Interviewer: The target is protoporphyrinogen oxidase from Actinomycetes, with this sequence: MATICICYGTTDGQTAEVAEYVAAGIRELGHVARVVDLKDPADVALDGVDAVLVGASIHMNSHASYVVNFVKANLTTLRSLPSAFVSVSLSAYGDPARATGYIEQFCAQTGWQPNASIAVAGALRYTRYGVVKRGLMKQVAREKNLSTDTSVDAVYTDWDAVSAFTRDFISKIAVRT

The starting minibinder is: DKEEELKEVEKEFKEYVAEFIKIRNEAIDNMSDNDEDGKFLKAELEIEMVEELIKLVKWFDEFEKELKKELQ

In silico complex, binder last:
Amino acid sequence: MATICICYGTTDGQTAEVAEYVAAGIRELGHVARVVDLKDPADVALDGVDAVLVGASIHMNSHASYVVNFVKANLTTLRSLPSAFVSVSLSAYGDPARATGYIEQFCAQTGWQPNASIAVAGALRYTRYGVVKRGLMKQVAREKNLSTDTSVDAVYTDWDAVSAFTRDFISKIAVRT
Amino acid sequence: DKEEELKEVEKEFKEYVAEFIKIRNEAIDNMSDNDEDGKFLKAELEIEMVEELIKLVKWFDEFEKELKKELQ
Repeated sequence: MATICICYGTTDGQTAEVAEYVAAGIRELGHVARVVDLKDPADVALDGVDAVLVGASIHMNSHASYVVNFVKANLTTLRSLPSAFVSVSLSAYGDPARATGYIEQFCAQTGWQPNASIAVAGALRYTRYGVVKRGLMKQVAREKNLSTDTSVDAVYTDWDAVSAFTRDFISKIAVRT
Repeated sequence: DKEEELKEVEKEFKEYVAEFIKIRNEAIDNMSDNDEDGKFLKAELEIEMVEELIKLVKWFDEFEKELKKELQ
């Protein structure tokens, strides 16, 4: 039985849902999962955890600075543990080269090389947007052949891919007694 | 009413631009420029930010024109 810390940053809530989905999968495998929202005070206790997963969404072509700063501040610990990165972006749906580029940029910004990483498609949370952002995201969606029905949210997350990634990551840390 | 809605839209756009500039500057500031490759990448990101700002302003000009027509 291992303790895994899932530390995440989210803009519109989709990465929080991904983090909870990962946590549920870890618990189904018989492990303890601790989910931490990095926007809360940064008293994240990594002492005694067996692995760390960091989740972050792309907003305006960047992962949030507070997630970058968290990783930089804890780099020694993250390098000493099995670790994974989950990058959440619309580009992960249909533009894998760009989604991979975001992960590479995060690794360059932080100096961190996680043992595993995945790009996960996010959502168009139209019902949470103001008028301007809704119009902008509608235009972005049109250009990417995504939903332009702004009366409802559209979720593009491949939950099977998230589950498979979770199982694979955990299999590599739970091999020993 | 029409004037109030347009004022709120303009305020939201200014806030969006300010957030965009803040986020892009933070990302650029986080990039290493200890060598020539890092310096070139940083400069390219700054140029991309300016290009994206120009596109954003042009988009908003057209968006606001269309909104005014709908509110007639």

Designer: All structures and binding outcomes here are computed predictions, not measurements.

Interviewer: The first step is F20L/F60I, one substitution in each binder helix. What happens?

Designer: Predicted affinity is much lower. L20 still rests on target M60, but I60 loses the phenylalanine's faint contact with target V132. Binder Y16 also leaves M60, and binder E12 and E19 each lose a hydrogen bond. The two rings may support the surrounding interface, though their roles can't be separated.

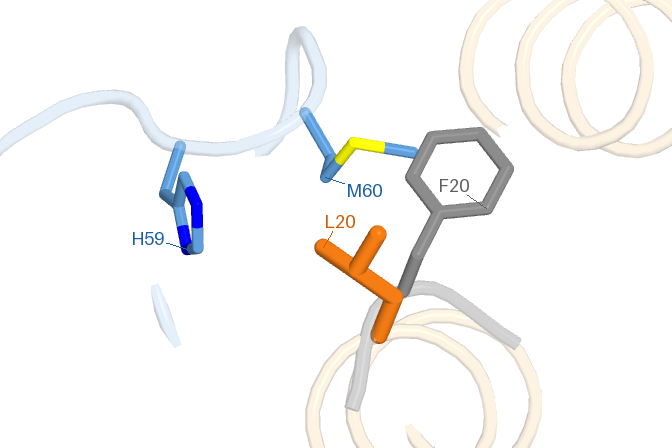
F20L beside target H59 and M60, with the old side chain gray, the new one orange and target residues blue. These views use one predicted model apiece and draw its polar contacts as dashes; the text goes by what most predictions agree on, which may be fewer bonds.

Interviewer: What about E52M, in helix 2?

Designer: Predicted affinity hardly moves. The glutamate's hydrogen bond to target N61 gives way to methionine packing, while binder E48 picks up a bond to N61, perhaps compensating. The starting design remains the parent.

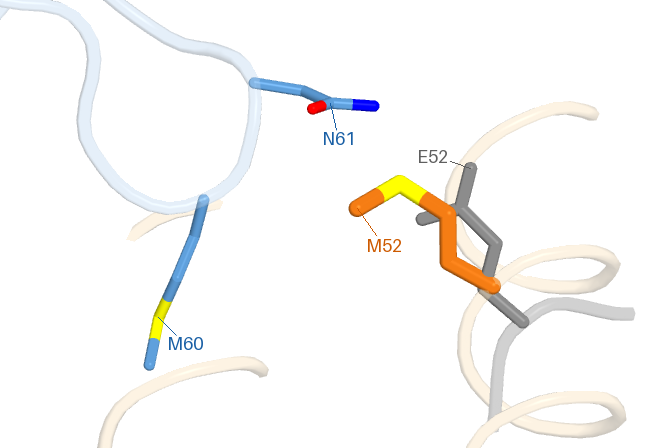
E52M with target M60 and N61.

Interviewer: And Y16I/I23L, both in helix 1?

Designer: The pair leaves predicted affinity about level, so it isn't kept. Y16 reaches target M60, K133 and L136, whereas the shorter isoleucine touches V132 and K133. Binder V9, F60 and F63 also settle against V132, possibly offsetting the loss. L23 meets target H59 and M60 just as I23 does.

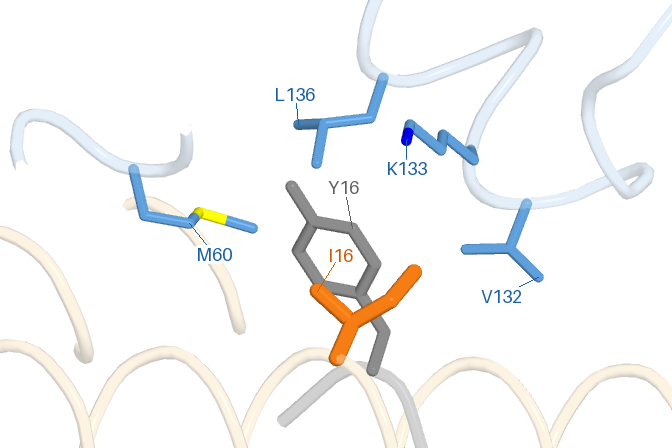
Y16I with target M60, V132, K133 and L136.

Interviewer: What does A27S do in that helix?

Designer: It makes no real difference to predicted affinity. The alanine only grazes target S62 and Q109, while serine hydrogen-bonds to both and to Q105. However, binder R24 loses its bonds to target N61 and S62, so this looks like a trade. The parent stays.

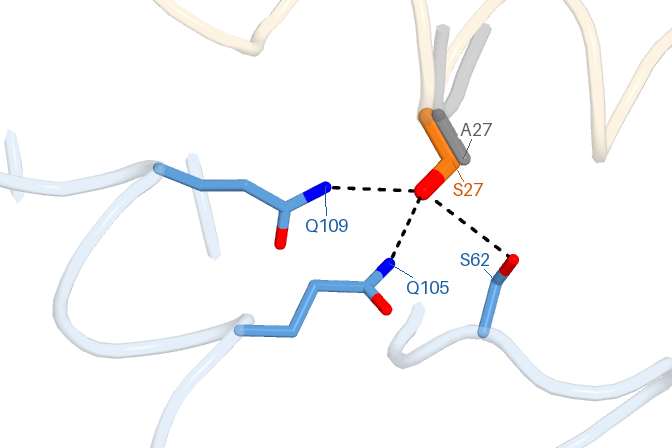
A27S with target S62, Q105 and Q109.

Interviewer: How does W59R fare, in helix 2?

Designer: Predicted affinity is higher, and this becomes the parent. Tryptophan lies on target V132, G135 and L136. Arginine instead runs along Q139 and V140 and forms a salt bridge with E143, which plausibly suits its long stem and charged tip. Binder F13 and F60 now cover L136, although binder E12 loses its hydrogen bonds to the backbone of target V131 and V132.

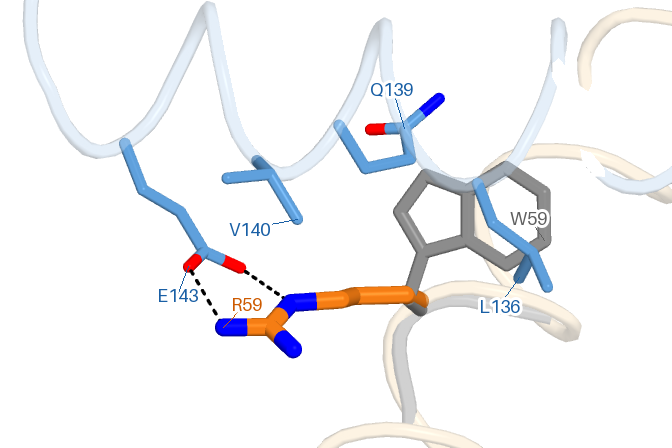
W59R with target L136, Q139, V140 and E143, the old binder laid onto the new pose.

Interviewer: Next is E12R/E62M, one in each helix.

Designer: Predicted affinity falls sharply, and the pair is discarded. In the parent, E12 sits against target V132 and E62 against Q139. The variant has no reliable placement, so there are no new contacts to read. Reversing the charge near target K133 may be unfavorable, but E62M could also be responsible.

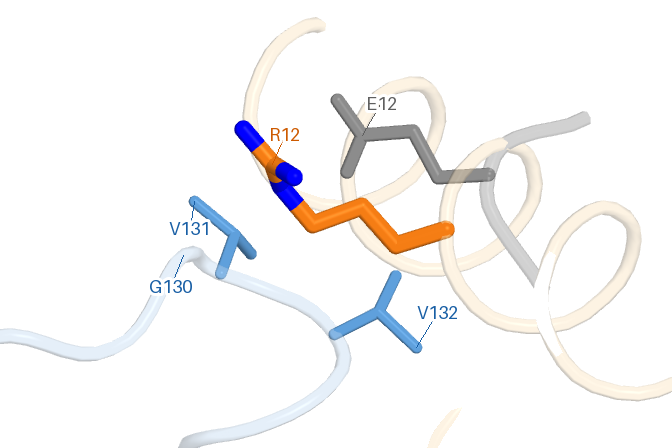
E12R with target G130, V131 and V132, the variant laid onto the parent's pose.

Interviewer: What comes of E5Y/N30Q, at opposite ends of helix 1?

Designer: This gives higher predicted affinity and a new parent, which also retains R59. E5 has no lasting target contact, and Y5 only brushes V131. N30 skims target K72 and Q109, whereas the longer glutamine lies against V68 and Q109 and hydrogen-bonds to Q109. Binder E66 loses a bond to target Q139. Glutamine's reach is an appealing explanation, but neither substitution is tested alone.

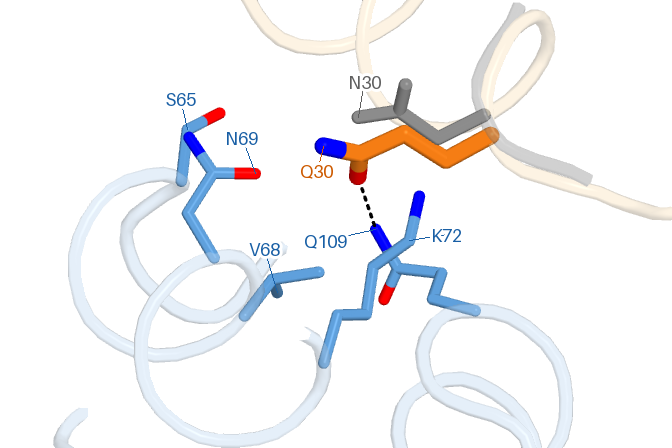
N30Q with target S65, V68, N69, K72 and Q109.

Interviewer: And R24S in helix 1, with M31R in the loop?

Designer: Predicted affinity is about the same, and the parent stays. Serine gives up R24's packing on target N61 and its hydrogen bonds to the N61 backbone and S62. R31 covers target Q105, A108 and Q109 as methionine does, presumably using its hydrocarbon stem. The contacts don't explain why losing R24 costs so little.

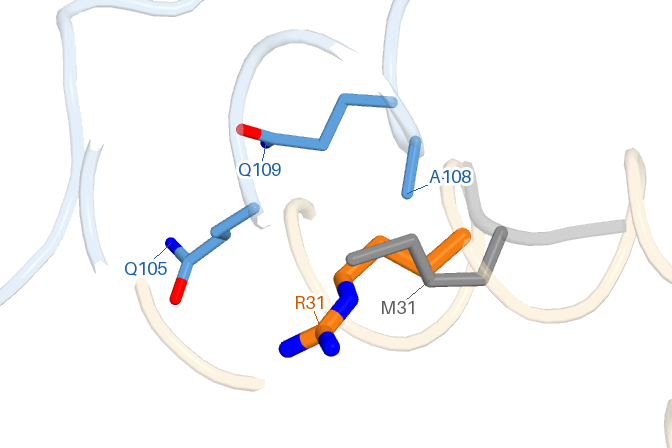
M31R with target Q105, A108 and Q109.

Interviewer: What if helix 1 takes E19Q?

Designer: There is no clear change in predicted affinity, so E19 stays. Glutamine keeps the packing on target M60 but loses the hydrogen bond to H59, while binder R24 gains one to target Q105. The H59 bond seems dispensable here.

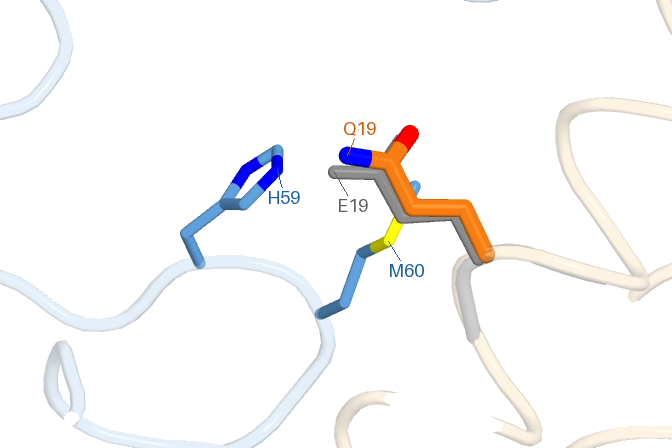
E19Q with target H59 and M60.

Interviewer: What about Y16I alone, on the current parent?

Designer: Predicted affinity is lower, so tyrosine is retained. Isoleucine touches target V132 and L136 but misses M60 and K133. Binder V9, F60 and F63 again gather on V132, while F13 leaves it. The ring's span probably matters in this parent. The earlier neutral result involved both I23L and a different parent, so either could account for the difference.

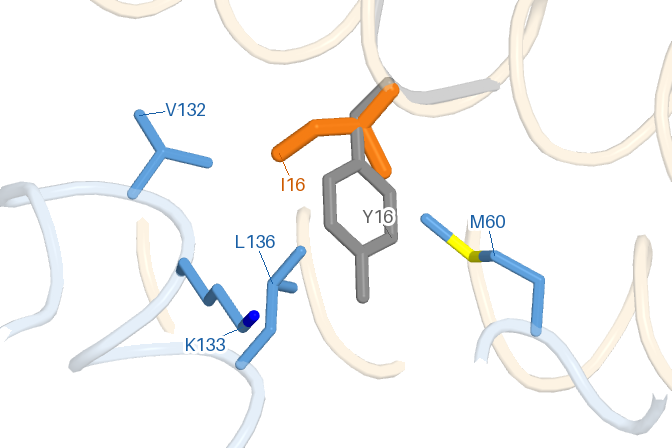
Y16I with target M60, V132, K133 and L136.

Interviewer: Back in helix 2, how does E52S do?

Designer: Predicted affinity holds steady, and the parent is unchanged. Here E52 leans on target N61 and forms a salt bridge with R98, while serine just hydrogen-bonds to N61. Binder E48 also pairs with R98 in the parent, which may make a second acid redundant.

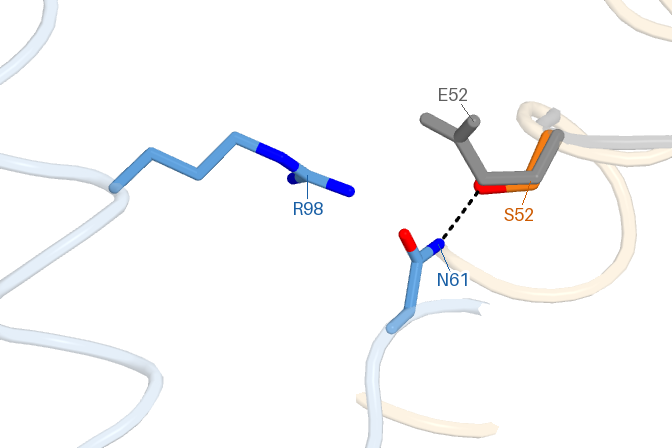
E52S with target N61 and R98.

Interviewer: And E19D/E66Q, across the two helices?

Designer: Together they lower predicted affinity and are dropped. D19 still contacts target M60 but loses the bond to H59. E66 forms salt bridges with target K138 and R142, whereas neutral glutamine only grazes K138 and Q139. Since E19Q loses the same H59 bond harmlessly, I suspect the missing charge at 66, though aspartate could carry its own cost.

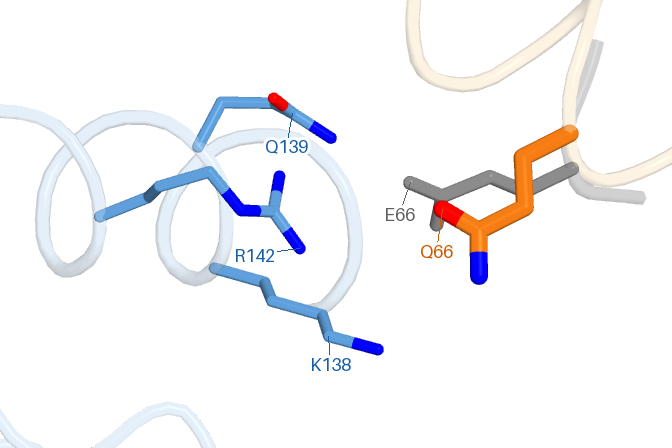
E66Q with target K138, Q139 and R142.

Interviewer: What follows from I23T/E26Q, in helix 1?

Designer: Little changes in predicted affinity, and neither is adopted. I23 packs against target M60, while the smaller, more polar threonine only skims H59, M60 and S62. Q26 replaces a hydrogen bond to target S65 with a glancing contact. Neither original interaction appears essential.

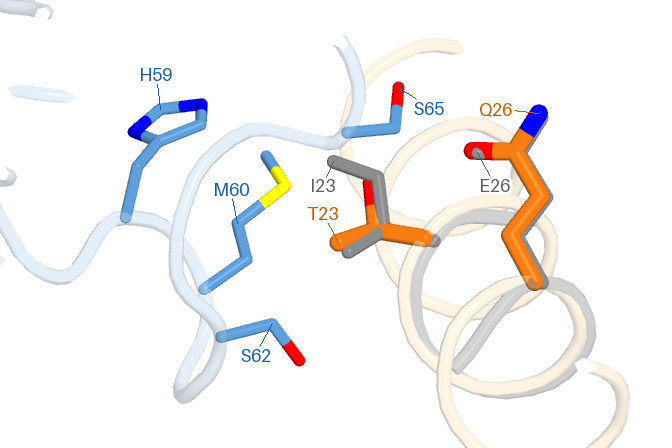
I23T/E26Q with target H59, M60, S62 and S65.

Interviewer: How about E12K/R24L, in the same helix?

Designer: Predicted affinity is far lower, so the parent stands. E12 normally touches target V132, and R24 bonds to N61 and S62, but this variant cannot be placed with confidence. R24S is tolerated alongside M31R, and both variants with a positive residue at 12 fare badly. That points toward position 12, without clearing the leucine.

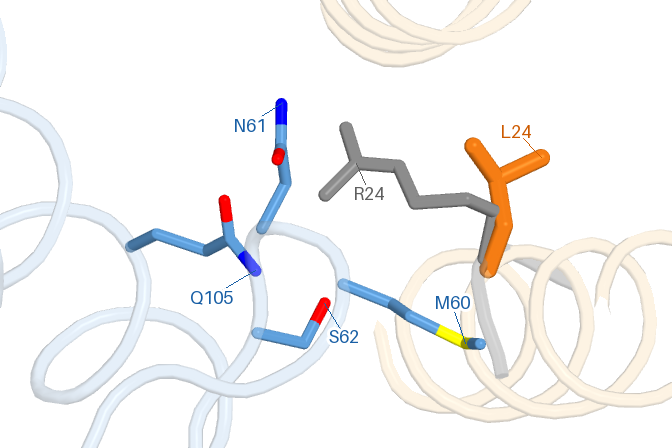
R24L with target M60, N61, S62 and Q105, the variant laid onto the parent's pose.

Interviewer: And E26G, also in helix 1?

Designer: Predicted affinity is essentially unchanged, and it isn't kept. Glycine has no side chain to bond with target S65, while binder R24 gains a bond to target Q105. As with E26Q, the S65 bond seems to count for little.

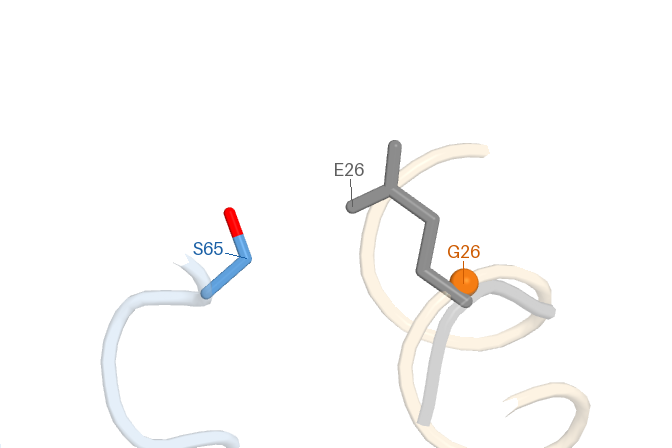
E26G with target S65.

Interviewer: Which design is best overall?

Designer: The one carrying E5Y/N30Q/W59R, with higher predicted affinity than the start and a confidently modelled interface. Its sequence is: DKEEYLKEVEKEFKEYVAEFIKIRNEAIDQMSDNDEDGKFLKAELEIEMVEELIKLVKRFDEFEKELKKELQ

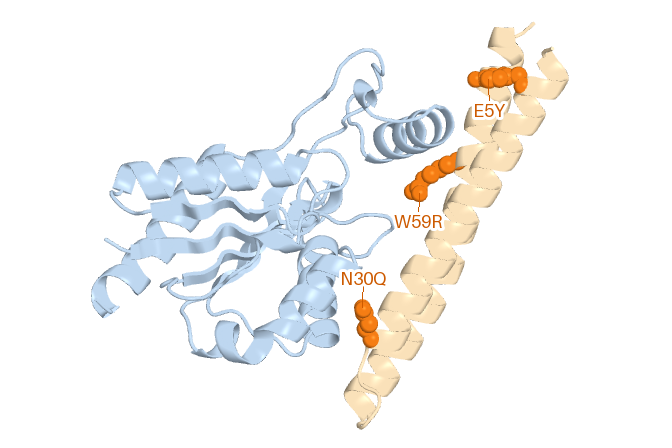
The final complex, with the target pale blue, the binder pale orange and side chains that differ from the start as orange spheres.

Interviewer: What does this target want from a binder?

Designer: The predictions favor aromatic cover for its hydrophobic residues, with matching charges nearby. Binder Y16 spans target M60, K133 and L136, supported by F13, F20, F60 and F63. The clearest gain comes from arginine at binder position 59, facing target E143. An acid at 66 appears to suit target K138 and R142, and glutamine at 30 fits against V68 and Q109, although its benefit is seen only together with Y5.

Binder positions 23, 26, 31 and 52 look more permissive, and adding a hydrogen bond doesn't guarantee higher predicted affinity. The predictions argue against Y16I in this design and against shrinking F20 and F60 together. They also caution against a positive charge at 12 or losing the acid at 66, though both warnings rest on paired substitutions.